# A nanobody against a polymerase beta nucleotidyltransferase domain

The surface this nanobody covers is a stretch of helix with exposed aromatic rings, bordered by loops and a short strand. It belongs to a polymerase beta nucleotidyltransferase domain-containing protein from Picosynechococcus sp. PCC 7003. All structures and outcomes here are computed, and none is measured in a lab.

Target sequence: MGSSQADTDYFAYWQREKQRRAAIAQQLQQQARAMLPELVSILVTQFQVTRIILFGSLVRGNFDEQSDLDLAVAGLAPQDFFRAYAMVNDHSPFPVDLKPLEAVDDSFRAKVERMGECLYESNHTSGDRRDYH

Starting nanobody: EVQLVESGGGLVQPGGSLRLSCAASGFTISSAYMAWFRQAPGKEREFVAESKIDGGTEYGASVVGRFTMSRDDSKNTVYLQMNSLRAEDTAVYYCAALVIRASGSYPYYWGQGTLVTVSS

Modelled complex:
Amino acid sequence: MGSSQADTDYFAYWQREKQRRAAIAQQLQQQARAMLPELVSILVTQFQVTRIILFGSLVRGNFDEQSDLDLAVAGLAPQDFFRAYAMVNDHSPFPVDLKPLEAVDDSFRAKVERMGECLYESNHTSGDRRDYH
Amino acid sequence: EVQLVESGGGLVQPGGSLRLSCAASGFTISSAYMAWFRQAPGKEREFVAESKIDGGTEYGASVVGRFTMSRDDSKNTVYLQMNSLRAEDTAVYYCAALVIRASGSYPYYWGQGTLVTVSS
């Protein structure tokens, strides 16, 4: 006698609730990914960003109502950071976390570059280019 | 430890004025881009003002002409003078800093915010 009707009813309720939450999360993920082309366009055309990597919960597949869109960017000038931050957030229904690759520690940068999803990379720029001024 | 501590928020009538302060510690503001953002209930953070390292300032379209951002390097503090306040200016106001380190890194920081309420 592994179960009673009450135990079976409780398990069925819990499974329906889990499925409902999963469907909401999937729709949020689709909405978030639909915004990415516009954010990429802003960063590339207005801020001359040379590389954009998506990381965080959207890449891992656990994006939810409390999640940020996590973007790592290369080539964003420091004087433009707050303007870029403001503009991507103004054009997104989700909070955007914008992390300059030049500003994060080496461990974080290596993880993002290895495990993130590259959304953009310019033909003339890589993280390896070295310009001495 | 870097900290940004906002103060000066409060309740004010429309048409009134407030001056916000943001005291910085753990870095020198002369080496940082300093900014004000605000967040009204149910809205995203909105750009208000930036003071650049070279002395330039920029303002959001909704506040230009009414708000003035300034620095006092001797007190390591930035200010936001808010004049001709409107109900639409009601928000939590956040100080932010992008700090240029000698190492070449550019970490950024947010304060905890100060509430401004513009109401009759």

Residues are numbered sequentially along each chain, not by an antibody scheme. Every substitution is made in the binder's parent sequence, meaning the best design so far.

## E50Q/S105T

Is it true that E50Q/S105T leaves binding unaffected? No, predicted binding drops. In CDR2, Q50 gives up packing on target F82 and hydrogen-bonds to the backbone of target Q79, a bond that binder K52 loses. Binder Y33 and F47 also lose packing, which may outweigh the new bond. In CDR3, T105 only grazes target E102, as serine does.

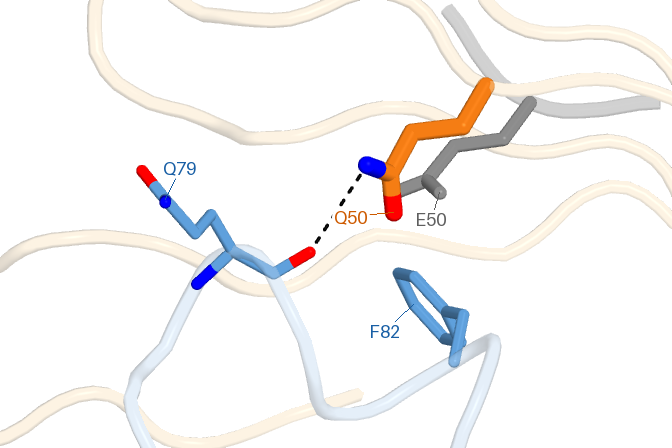
E50Q beside target Q79 and F82, with the old side chain gray, the new one orange and target residues blue. In every panel, a dashed line is a polar contact in that particular model; the description keeps to bonds found in a majority of the models.

## Y106L/Y108D

Is Y106L/Y108D a gain or a loss? Seemingly a large loss, with no reliable complex predicted. In the parent's CDR3, Y106 lies against target P78, E102 and A103, while Y108 covers target F81 and P100. Removing both rings and putting a charge beside nonpolar surface is probably too costly.

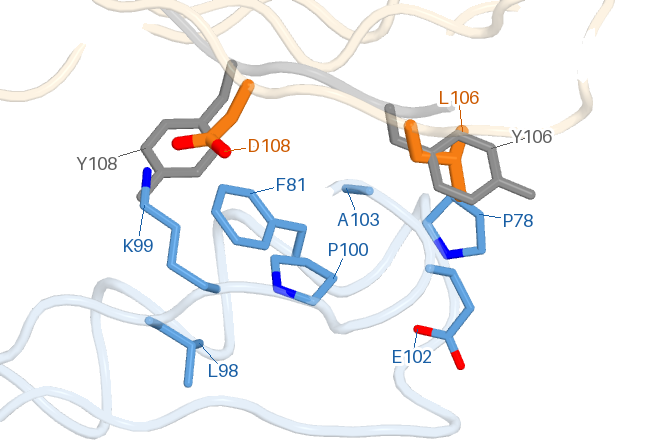
Y106L and Y108D among target P78, F81, P100 and E102.

## Y33N/Y106I

Should Y33N/Y106I bind worse than the parent sequence? Yes, far worse in the prediction. In CDR1, Y33 rests on target P78, Q79 and F82, whereas N33 offers just a hydrogen bond to the P78 backbone. I106 keeps target P78 but loses E102 and A103, suggesting that these smaller side chains cover too little.

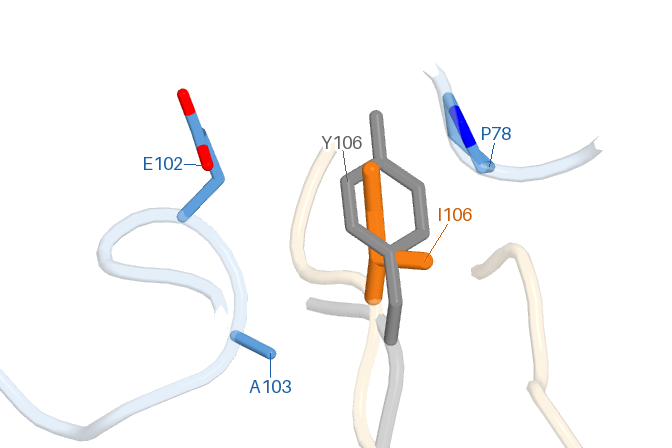
Y106I near target P78, E102 and A103.

## A35S/Y106L

Does A35S/Y106L help or hurt? It is predicted to hurt badly, and the binder finds no dependable placement. Serine adds polarity where CDR1's A35 meets target F82, and leucine removes the ring lying on target P78. Either could be responsible.

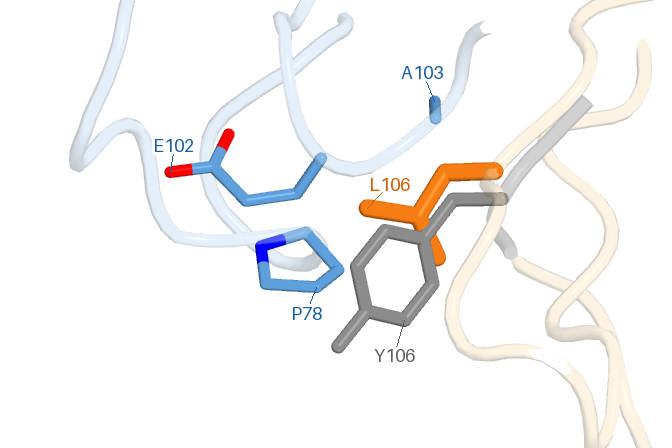
Y106L, overlaid on the earlier pose, near target P78, E102 and A103.

## L98R/Y106K

How does L98R/Y106K alter the interaction? The modelled interaction is greatly diminished, with no trustworthy pose. The parent's L98, in CDR3, nestles against target P78, F81 and F82, with Y106 also on P78. Long, charged side chains probably suit this greasy patch poorly.

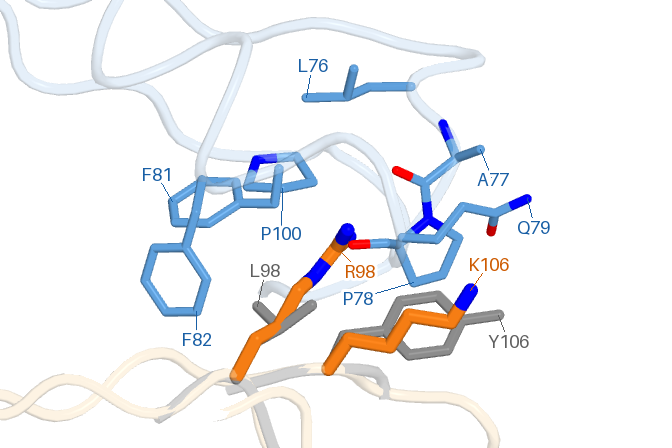
L98R and Y106K, overlaid on the earlier pose, around target P78, F81 and F82.

## L98V/S105K

Would L98V/S105K leave binding unchanged? No, predicted binding rises, and this becomes the parent sequence. V98 keeps leucine's partners with less bulk. K105 forms a salt bridge with target D106, despite the like charge of target R109 nearby, and binder Y106 gains a backbone-to-backbone hydrogen bond with target E102. Either substitution could drive the gain.

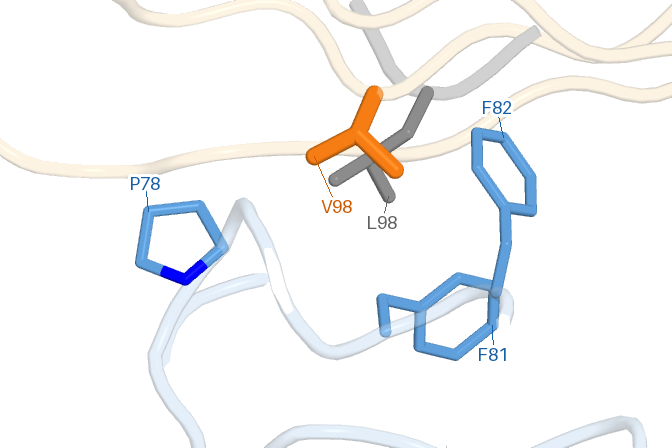
L98V against target P78, F81 and F82.

## Y33N/V98L

Does Y33N/V98L come out as a gain or a loss? A large predicted loss. N33 merely brushes target P78 and Q79, where tyrosine sits firmly, while L98 keeps valine's partners. Binder K52 and Y106 lose their bonds to the backbone of target Q79 and E102, hinting that the loops sit differently.

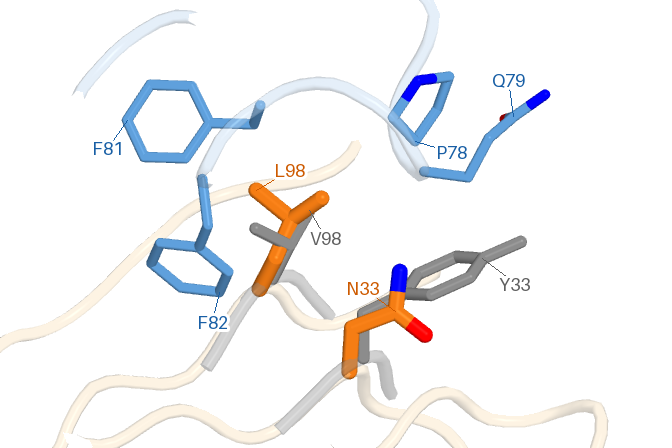
Y33N and V98L beside target P78, Q79, F81 and F82.

## A97M/Y106R

Is A97M/Y106R expected to bind worse than its parent? Yes, much worse, with no convincing complex. CDR3's A97 hardly reaches target F82, so methionine may lack a useful place there. Arginine replaces a tyrosine that lies on target P78, P100 and E102 and hydrogen-bonds to the L76 backbone, a fit it probably cannot copy.

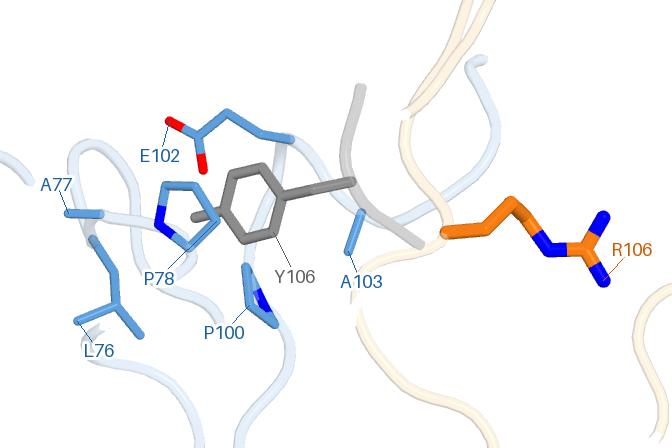
Y106R, overlaid on the earlier pose, near target L76, P78, P100 and E102.

## Y33N/K105S

Will Y33N/K105S help or hurt? It hurts predicted binding. N33 again only skims target P78 and Q79, and S105 forfeits the salt bridge to target D106. Every design with N33 has fared worse, which suggests the ring matters, though this substitution never comes alone.

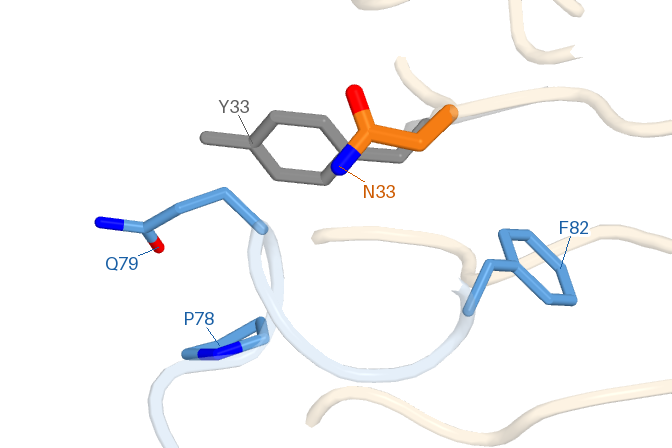
Y33N beside target P78, Q79 and F82.

## V98I/P107M

What does V98I/P107M do to the interaction? It sharply diminishes it in the model. I98 holds target F81 and F82 but loses P78, as does binder Y33. In CDR3, M107 just grazes target A103, like proline. The added bulk or the loss of proline's stiffness may shift the loop.

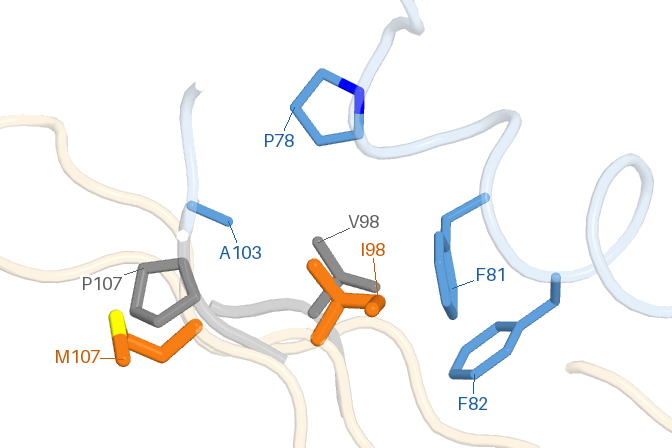
V98I and P107M near target P78, F81, F82 and A103.

## Y33H/A35R/Y106F

Is binding unaffected by Y33H/A35R/Y106F? No, predicted binding falls steeply, and no reliable pose emerges. Histidine shrinks the ring on target P78 and Q79, and phenylalanine drops the hydroxyl near target L76. Arginine may crowd the spot where A35 meets target F82, but the effects cannot be separated.

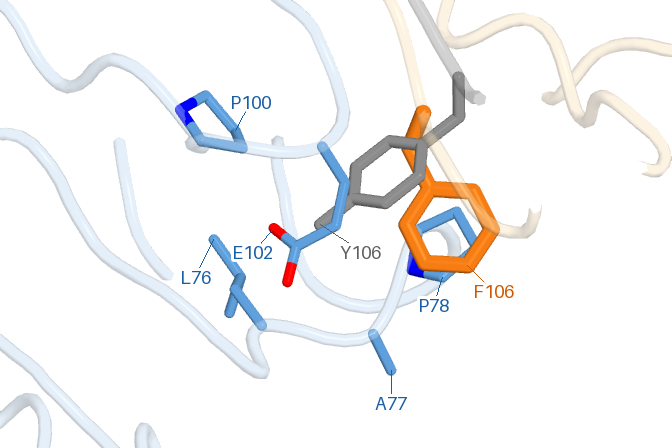
Y106F, overlaid on the earlier pose, near target L76, P78, P100 and E102.

## A35W/A96F/Y106K

Would you call A35W/A96F/Y106K a gain or a loss? Apparently a heavy loss, as no credible complex is predicted. Binder A35 and CDR3's A96 both touch target F82, and large rings there probably fill the space it needs. Lysine also removes the flat face lying on target P78 and P100.

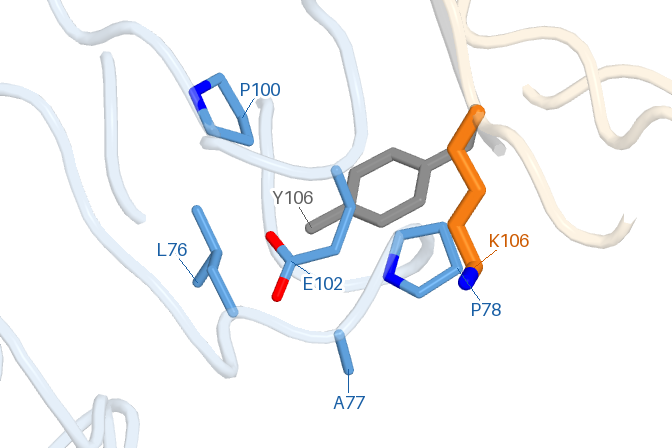
Y106K, overlaid on the earlier pose, near target P78, P100 and E102.

## K52Y/Y106F

Should K52Y/Y106F bind less well than the parent sequence? No, it is predicted to bind better and becomes the new parent. In CDR2, Y52 trades lysine's hydrogen bond for packing on target Q79. F106 loses the bond to target L76, but still covers P78, P100 and E102 and adds A103. The hydroxyl thus seems dispensable here, though neither substitution earns the credit alone.

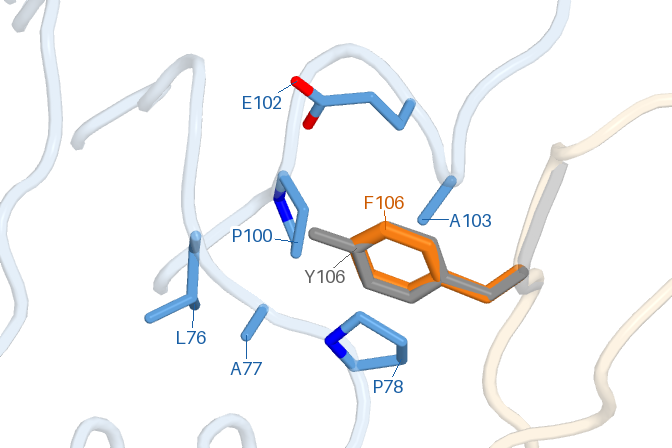
Y106F among target L76, P78, P100, E102 and A103.

## V98A/P107T

Does V98A/P107T help binding or hurt it? It hurts greatly in the prediction. A98 keeps target F82 but appears too short for P78 and F81. T107 makes no lasting contact, and binder F106 loses its backbone bond to target E102.

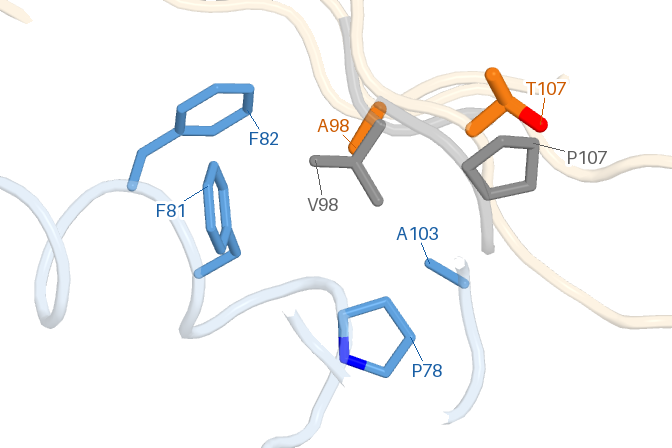
V98A and P107T near target P78, F81, F82 and A103.

## Y33R/Y52K

How does Y33R/Y52K change the interaction? It is predicted to weaken it greatly. R33 lies along target Q79 and bonds to its backbone but leaves P78, while K52 finds no stable partner. Binder K105 also loses its salt bridge to target D106, so the disturbance seems to spread to CDR3.

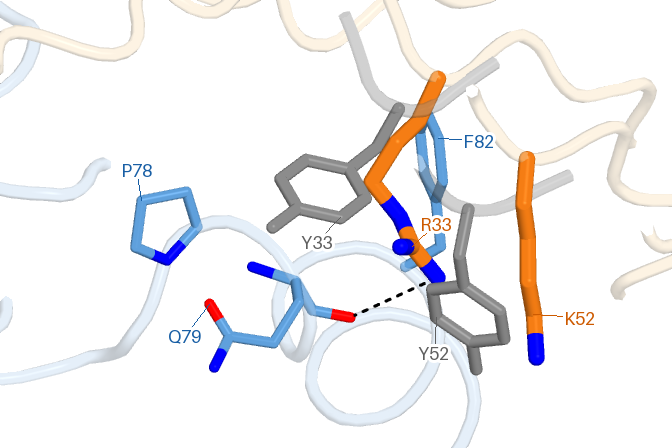
Y33R and Y52K beside target P78, Q79 and F82.

## Y52L/V98L

Is it true that Y52L/V98L makes no difference? No, predicted binding drops a long way. L52 loses the contact with target Q79, while L98 keeps valine's partners. The backbone bond from binder 106 to target E102 vanishes, as with the previous V98L, so leucine may nudge CDR3 out of place.

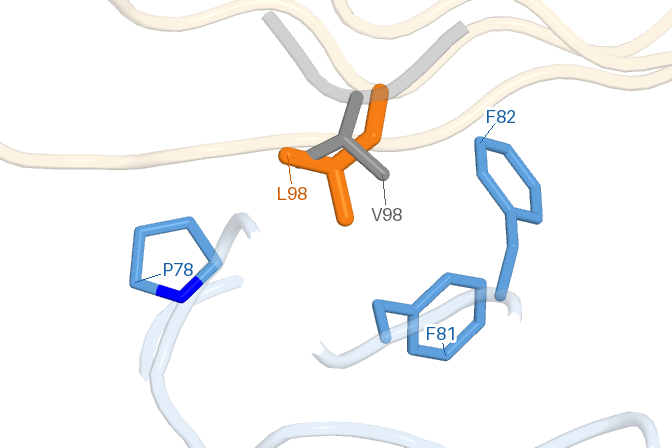
V98L against target P78, F81 and F82.

## F106Y/P107S/Y108I

Is F106Y/P107S/Y108I a gain or a loss? A predicted gain, and it is kept. Y106 regains the hydrogen bond to the backbone of target L76 and adds packing on A77. I108 covers target F81, P100 and A103 without a ring, and S107 has no steady partner. Binder Y52 slips off target Q79, so the contacts only partly explain the gain.

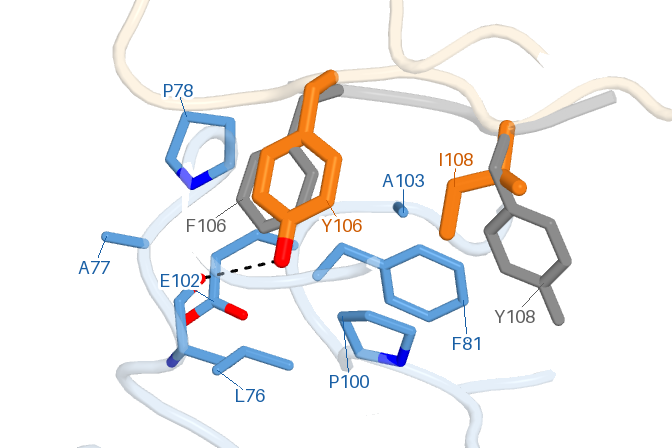
F106Y and Y108I among target L76, A77, P78, F81, P100, E102 and A103.

## What this target wants from a binder

That last design is the best overall, with a confidently modelled interface and far better predicted binding than the start. It carries K52Y/L98V/S105K/P107S/Y108I.

Final nanobody: EVQLVESGGGLVQPGGSLRLSCAASGFTISSAYMAWFRQAPGKEREFVAESYIDGGTEYGASVVGRFTMSRDDSKNTVYLQMNSLRAEDTAVYYCAAVVIRASGKYSIYWGQGTLVTVSS

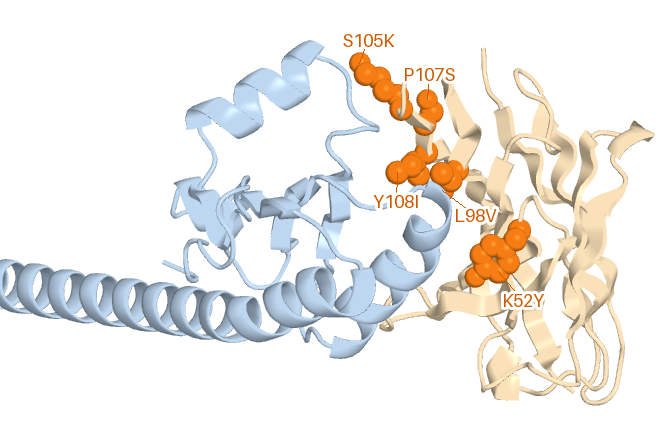
The final complex, with the target pale blue, the binder pale orange and side chains that differ from the start as orange spheres.

The predictions favor close, largely nonpolar packing around target P78, F81 and F82, although no substitution is tested alone. On the binder, that means valine at 98, small A35 and A96 against target F82, and tyrosine at 33 over target P78 and Q79. Framework F37, F47 and W110 cover the helix through target Y85 and A86, and E50 adds packing on F82.

Along CDR3, they favor an aromatic ring at 106, either tyrosine or phenylalanine, and a side chain such as isoleucine or tyrosine at 108 to cover target F81 and P100. Lysine at 105 pairs with target D106. Tyrosine at 52 accompanies a gain, but its final role is unclear.

The predictions argue against designs that remove the ring at 106 or the tyrosine at 33, put bulk at 35 or 96, stray from valine's size at 98, or place charges at 98 or 108.